Reading a helical binder's interface with mRNA interferase RelE/StbE

The target is mRNA interferase RelE/StbE from Bacillaceae, and the chain shown may be one domain of it. The binder is a 71-residue helical miniprotein. Structures and outcomes alike come from a structure prediction model's view of the interface; none has been measured.

Target sequence: MKDIQKEIEKLNEYLLRFHTQVFFSRNSLQDFKSYSKGQRKQILALIVKQAMKGAMLKPKGNGNQLHPPLHQFAKIKPKSMSLRVIYRLVEKDEIVEMQIIAIGPRDRNEVYEMAKSRIHLFFEEIQQRGT

Starting binder sequence: DLEEDKKEFNSPEMKERVRRATGGDAEFYRMMYSIFLDAAEDLKKEGGEDSEEDVRLLLFLAEYFLDFLKQ

The site on the target is mostly helical. It offers a greasy strip (Tyr14, Phe18, Leu44, Ala45, Leu46, Val48, Met52) edged with positive charge (Lys10, Arg17, Lys41, Lys49, Lys53), and beside it lies a loop, Pro78 to Met81. The starting binder meets this surface with four helices. In helix 1, Asp5 and Glu8 pair with the target's lysines while Phe9 packs between them. Helices 2 and 3 cover the target's Tyr14 and Phe18, and helix 3 also reaches Ala45 and Val48. Helix 4 lies near Lys49, Met52 and the loop. Each round below tests one or more replacements on the current lead, meaning the best design so far.

Round 1 combines p.Asp54Asn + p.Leu58Asp + p.Phe65Gln, all in helix 4. Asp54 hydrogen-bonds to the target's Gln42 and Ser80, Leu58 only just reaches Ala45, and Phe65 packs on Met52. The result is a far poorer predicted binder, and the starting design remains the lead. The model no longer settles on a docked arrangement, so there are no new contacts to read. Two of the three changes put polar groups where greasy ones faced the target, a likely cost, though the trio cannot be separated.

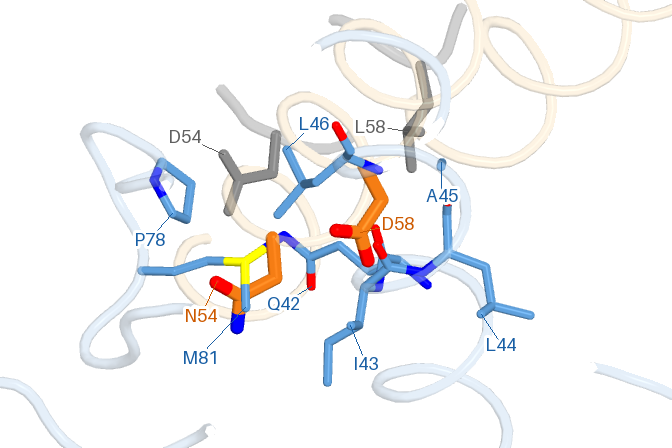
p.Asp54Asn and p.Leu58Asp laid onto the earlier pose, with old side chains gray, new ones orange and target residues such as Gln42, Ala45 and Met81 blue. In every panel, a dashed line is a polar contact in that particular model; some don't hold up in repeat predictions, and the text doesn't count them.

Round 2 tries p.Phe9Met + p.Phe28Leu + p.Asp54Glu. Phe9 packs on the target's Lys49, Met52 and Lys53; Phe28 packs on Tyr14, Arg17 and Phe18; Asp54 bonds to Gln42 and Ser80. The modelled interface deteriorates badly, again without a dependable pose, and the lead is unchanged. Losing two aromatic rings from the contact surface may matter, but no single replacement can be blamed.

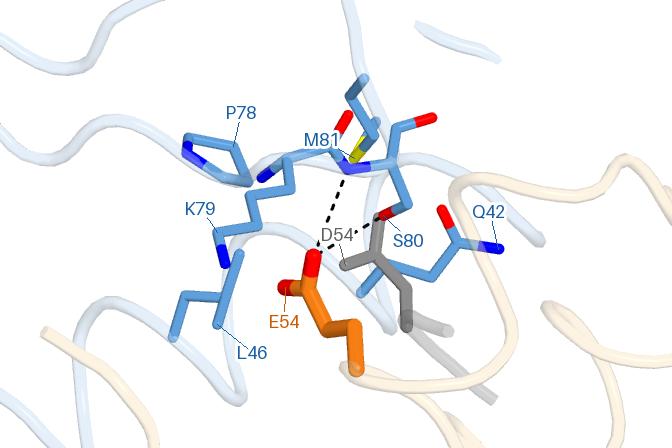
p.Asp54Glu beside the target's Gln42, Lys79, Ser80 and Met81.

Round 3 pairs p.Thr22Ser in helix 2 with p.Leu58Met in helix 4. Thr22 packs on the target's Phe18, and Leu58 lightly meets Ala45. This pair is a better predicted binder and becomes the current lead. Ser22 now hydrogen-bonds through its backbone to the target's Arg17, and Met58 lightly touches Leu46 as well as Ala45. Methionine's longer, flexible chain may help it reach further, but the two effects are not isolated.

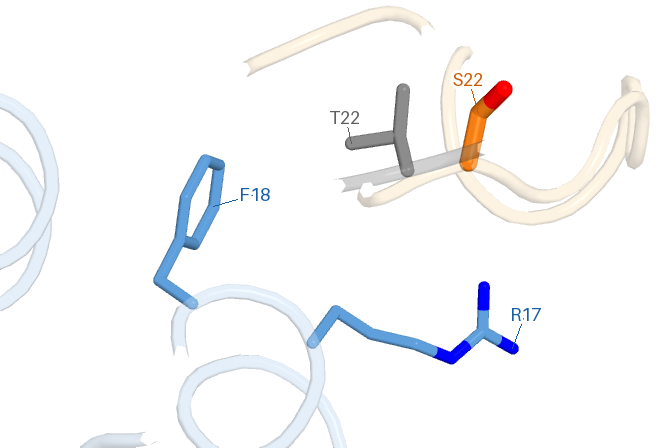
p.Thr22Ser next to the target's Arg17 and Phe18.

Round 4 brings p.Met32Tyr + p.Glu53Val. In the current lead, Met32 packs on the target's Phe18 and Val48, and Glu53 packs on Lys79. The outcome is a poorer predicted binder, so neither change is kept. Tyr32 actually gains contacts, packing on Tyr14 as well and hydrogen-bonding to its backbone, while Val53 only grazes Lys79. The contacts at position 32 do not explain the decline; losing a negative charge beside Lys79 may contribute.

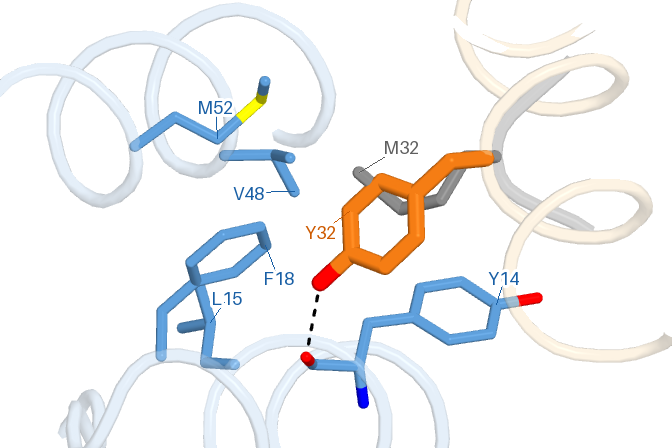
p.Met32Tyr among the target's Tyr14, Phe18 and Val48.

Round 5 makes a single replacement, p.Met58Phe. Met58 lightly touches the target's Ala45 and Leu46. The modelled interface improves, and Phe58 enters the lead. The ring packs on Gln42, Ala45, Leu46 and Met81, and the binder's Asp54 now packs on Met81 too. As this change stands alone, the gain belongs to it, probably because a larger greasy side chain covers more of this mostly nonpolar patch.

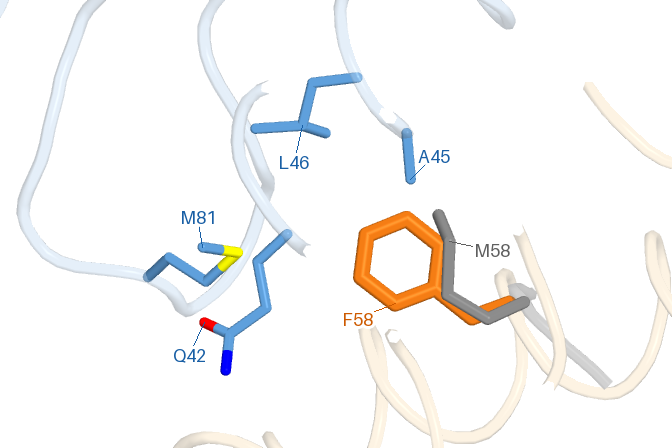
p.Met58Phe against the target's Gln42, Ala45, Leu46 and Met81.

Round 6 joins p.Phe9Asp + p.Met14Tyr + p.Glu46Leu. Phe9 packs on the target's Lys49, Met52 and Lys53, Met14 packs on Met52, and Glu46 lightly touches a polar stretch including Gly38, Gln39 and Gln42. The combination is a far poorer predicted binder, and the lead stands. Asp9 forms a salt bridge with Lys53 and Tyr14 shifts to the target's Leu57, while Leu46 keeps only light contacts. One new charge pair may not repay the lost packing of Phe9, although the other changes could share the blame.

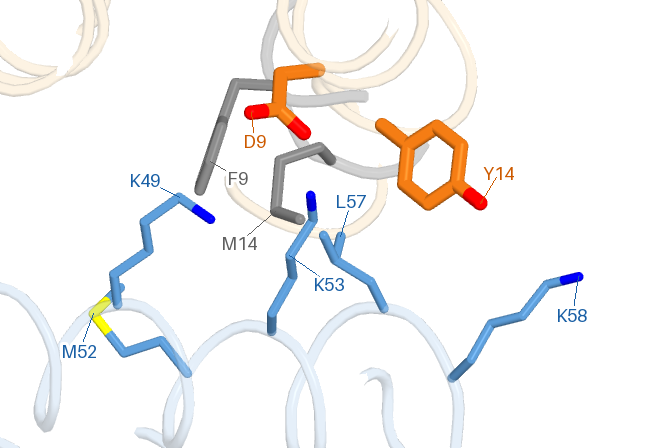
p.Phe9Asp and p.Met14Tyr near the target's Lys49, Met52, Lys53 and Leu57.

Round 7 tests p.Glu53Pro + p.Phe58Met. Glu53 packs on the target's Lys79; Phe58 covers Gln42, Ala45, Leu46 and Met81. Prediction ranks the pair below the lead, which is retained. Pro53 merely brushes Ser80, and Met58 keeps Ala45 and Leu46 but loses Gln42 and Met81. The smaller contact at position 58 agrees with round 5, though proline may also disturb the helix.

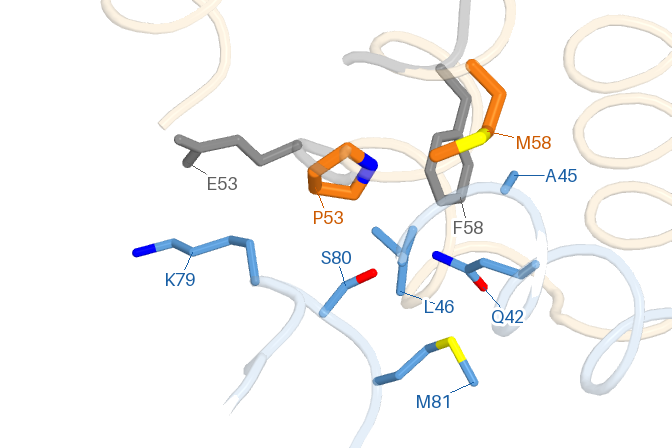
p.Glu53Pro and p.Phe58Met near the target's Gln42, Leu46, Lys79 and Met81.

Round 8 isolates position 53 with p.Glu53Asp, where Glu53 packs on the target's Lys79. The predicted outcome is essentially unchanged, and the lead keeps its glutamate. Asp53 forms a salt bridge with Lys79. Both side chains are negative, which may be why the exchange matters so little.

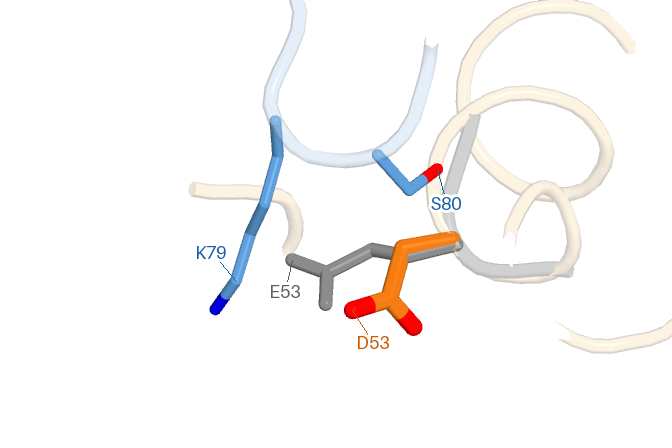
p.Glu53Asp facing the target's Lys79 and Ser80.

Round 9 applies p.Glu46Tyr + p.Asp50Gly + p.Leu61Tyr. Glu46 has light contacts around the target's Gly38 and Gln42, Asp50 hydrogen-bonds to Ser80 through its backbone, and Leu61 packs on Lys49. The modelled interface neither improves nor deteriorates appreciably, and the lead is not replaced. Tyr46 finds no lasting partner and Gly50 only skims Ser80, but Tyr61 packs on Met52 as well as Lys49. Gains and losses may offset one another; the individual effects remain hidden.

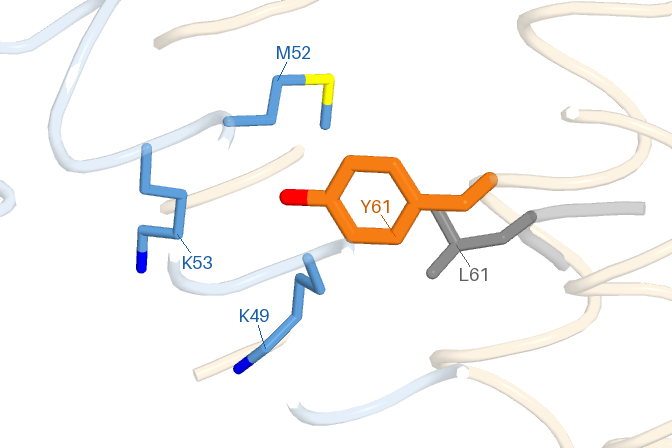
p.Leu61Tyr over the target's Lys49, Met52 and Lys53.

Round 10 couples p.Ala39Gly in helix 3 with p.Asp50Glu in helix 4. Ala39 packs on the target's Gln42, and Asp50 makes its backbone bond to Ser80. This is a far poorer predicted binder, so both are set aside. Gly39 and Glu50 touch the target only lightly, and Asp54 and Phe58 lose contacts with Met81 and Gln42 respectively. These losses fit the direction of the result but do not clearly account for its size.

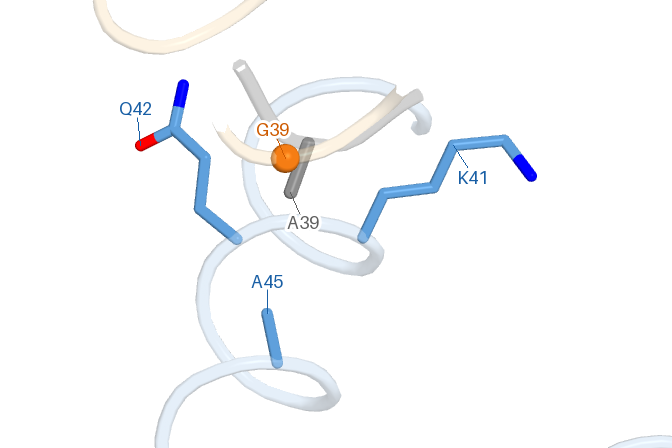
p.Ala39Gly near the target's Lys41, Gln42 and Ala45.

Round 11 introduces p.Ala21Tyr + p.Ala39Arg + p.Asp50Leu. Ala21 packs on the target's Arg17 and Phe18, Ala39 on Gln42, and Asp50 bonds to Ser80 through its backbone. The modelled interface deteriorates sharply, and the lead is untouched. Yet Tyr21 gains His19 and Met56, and Arg39 packs on Lys41 and Gln42 while hydrogen-bonding to the backbone of Gly38. More contact is plainly not enough here; a likely cost is the positive Arg39 sitting against the positive Lys41.

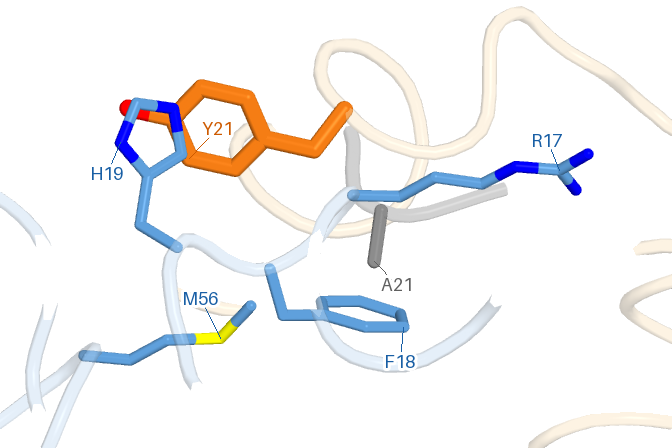
p.Ala21Tyr among the target's Arg17, Phe18, His19 and Met56.

Round 12 offers p.Asp5Glu + p.Ala39Leu + p.Leu43Met. Asp5 forms salt bridges with the target's Lys49 and Lys53, Ala39 packs on Gln42, and Leu43 packs on Gln42 and Met81. Once more the result is a far poorer predicted binder, and the lead persists. Glu5 keeps both salt bridges, Leu39 moves onto Lys41 and Ala45, and Met43 loses Met81. Nearby, Ile35 and Phe36 lose Ala45, perhaps because the bulkier Leu39 crowds them.

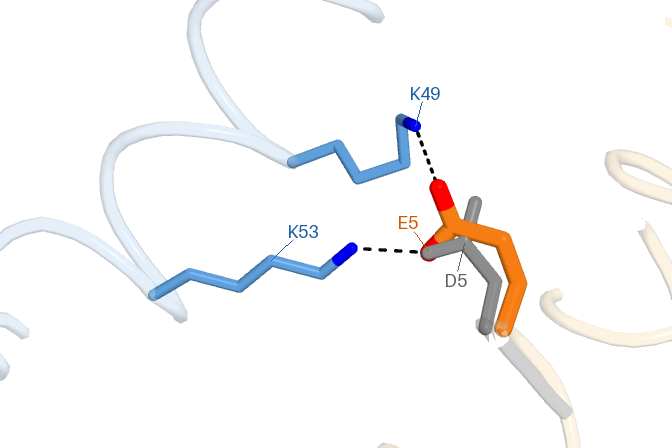
p.Asp5Glu with the target's Lys49 and Lys53.

Round 13 assembles p.Met31His + p.Asp42Ser + p.Asp50Glu. Met31 packs on the target's Tyr14; Asp42 packs on Gly38 and pairs with Lys41; Asp50 has its backbone bond to Ser80. The modelled interface improves, and all three replacements join the lead. His31 packs on Lys10 as well as Tyr14, Ser42 hydrogen-bonds to Gln42 and to the backbone of Gly38, and Glu50 lightly touches Ser80. A small polar side chain seems to suit the polar surroundings of position 42, though the gain is shared.

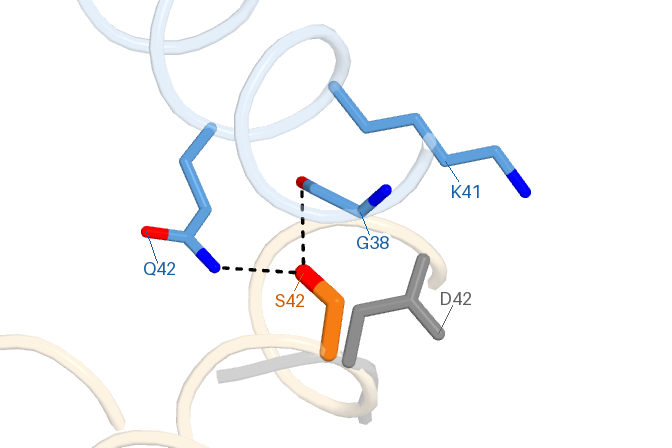
p.Asp42Ser beside the target's Gly38, Lys41 and Gln42.

Round 14 is p.Gly48Lys alone, in the loop between helices 3 and 4, where Gly48 has no steady target contact. The prediction hardly moves, and glycine stays in the lead. Lys48 also finds no steady partner, which fits the neutral result.

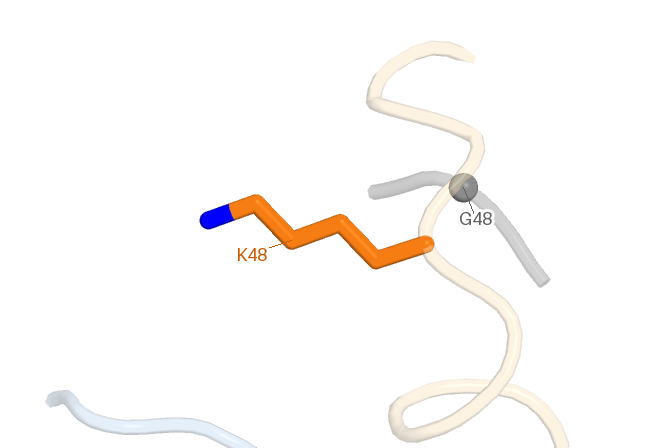
p.Gly48Lys in the binder's loop, with no target residue close enough to draw.

Round 15 unites p.Met32Leu + p.Ala39Gly + p.Ser51Asn. Met32 packs on the target's Tyr14, Ala39 on Gln42, and Ser51 lightly touches Ser80. The trio is a better predicted binder and becomes the current lead. Leu32 packs on Val48, Gly39 lightly touches Lys41 and Gln42, and Asn51 skims Ser80 and Met81. Ile35 also gains Leu44. Leucine against valine is a sound greasy match, but the improvement cannot be assigned to it alone.

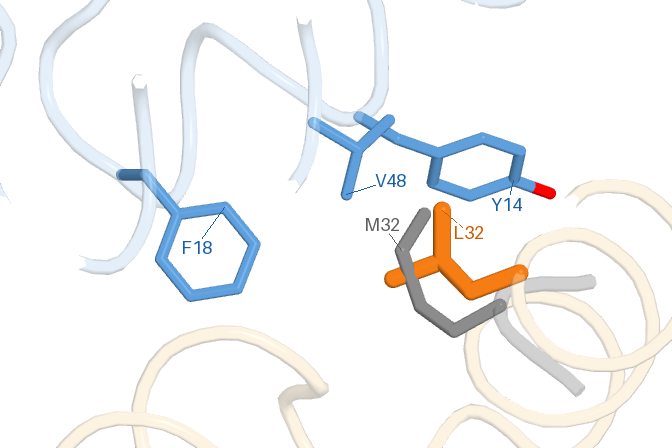
p.Met32Leu near the target's Tyr14, Phe18 and Val48.

Round 16 tries p.Ala21Val + p.Leu32Val + p.Phe58Trp. Ala21 packs on the target's Arg17 and Phe18, Leu32 on Val48, and Phe58 on Ala45, Leu46 and Met81. The combination is a far poorer predicted binder, leaving the lead in place. Val21 keeps its partners, Val32 scarcely meets Val48, and Trp58 adds Gln42. The shorter side chain at 32 may leave a gap, but these contacts do not explain so large a drop.

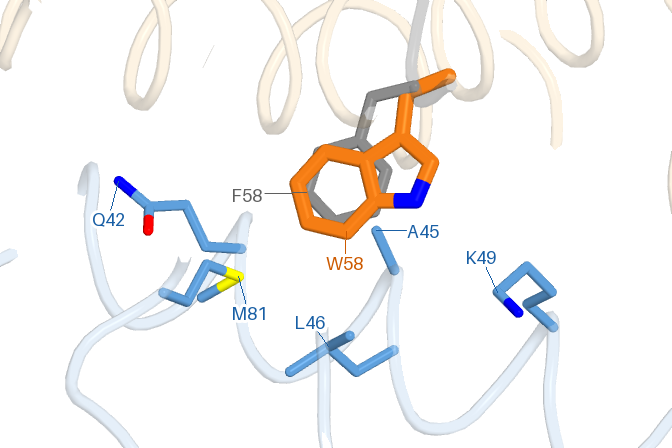
p.Phe58Trp against the target's Gln42, Ala45, Leu46 and Met81.

Round 17 puts together p.Asp5Thr + p.Glu8Arg + p.Tyr64Asp. Asp5 pairs with the target's Lys53 and Lys79, Glu8 pairs with Lys53, and Tyr64 lightly touches Met52. The modelled interface collapses, with no reliable docked arrangement, and the lead survives. Removing one negative charge and reversing another beside lysines probably weakens the attraction, though Tyr64Asp may also contribute.

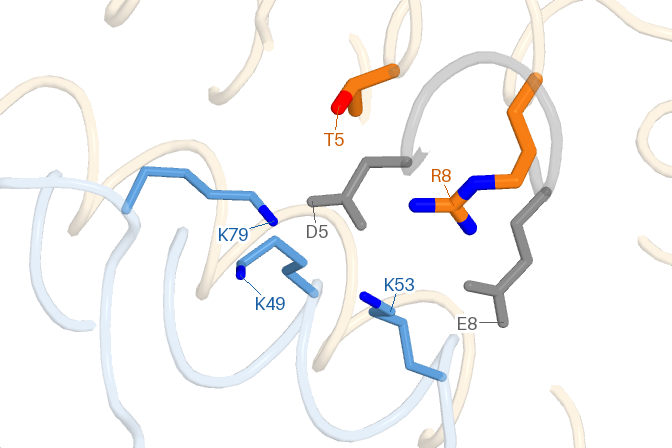
p.Asp5Thr and p.Glu8Arg laid onto the earlier pose near the target's Lys49, Lys53 and Lys79.

Round 18 returns to position 53 with p.Glu53Tyr; Glu53 packs on the target's Lys79. The two designs are predicted to be about equal, so glutamate remains. Tyr53 also packs on Lys79, and preserving that contact may offset the loss of charge.

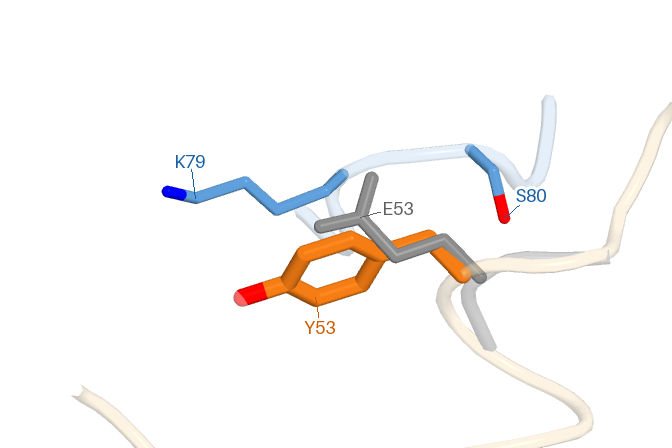
p.Glu53Tyr beside the target's Lys79 and Ser80.

The overall best is the lead from round 15, a far better predicted binder than the starting design.

Final binder sequence: DLEEDKKEFNSPEMKERVRRASGGDAEFYRHLYSIFLDGAESLKKEGGEENEEDVRLFLFLAEYFLDFLKQ

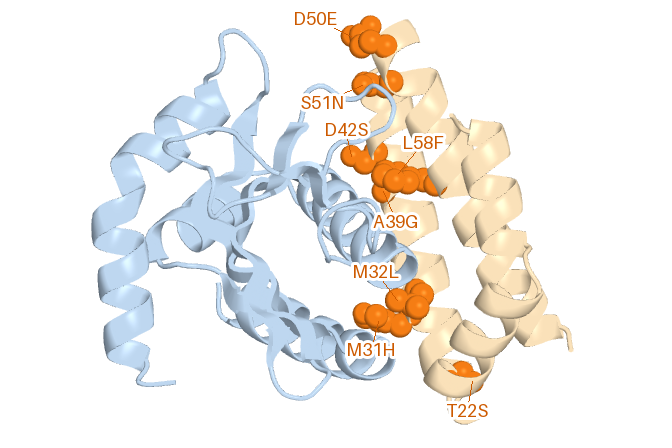
The whole final complex, with the target pale blue, the binder pale orange and the side chains that differ from the start shown as orange spheres.

What this target wants, according to the predictions, is a greasy core framed by negative charge. Position 58 carries the clearest lesson: phenylalanine beats methionine over the target's Ala45, Leu46 and Met81, while aspartate and tryptophan appear only in combinations that fare far worse. Phe9 and Phe28 are best kept as aromatic packing residues, and leucine is favored at 32 over Val48, all with the doubt that comes from grouped changes. Asp5 and Glu8 suit the lysine-rich edge, where positive replacements look risky. Serine at 42 fits the polar patch around Gly38 and Gln42. Position 39 seems to prefer a small residue; arginine and leucine both occur in much poorer combinations, and even glycine's outcome depends on its companions. Position 53 is forgiving, accepting glutamate, aspartate or tyrosine near Lys79. Above all, the predictions favor side chains matched to their surroundings over those that simply make more contacts.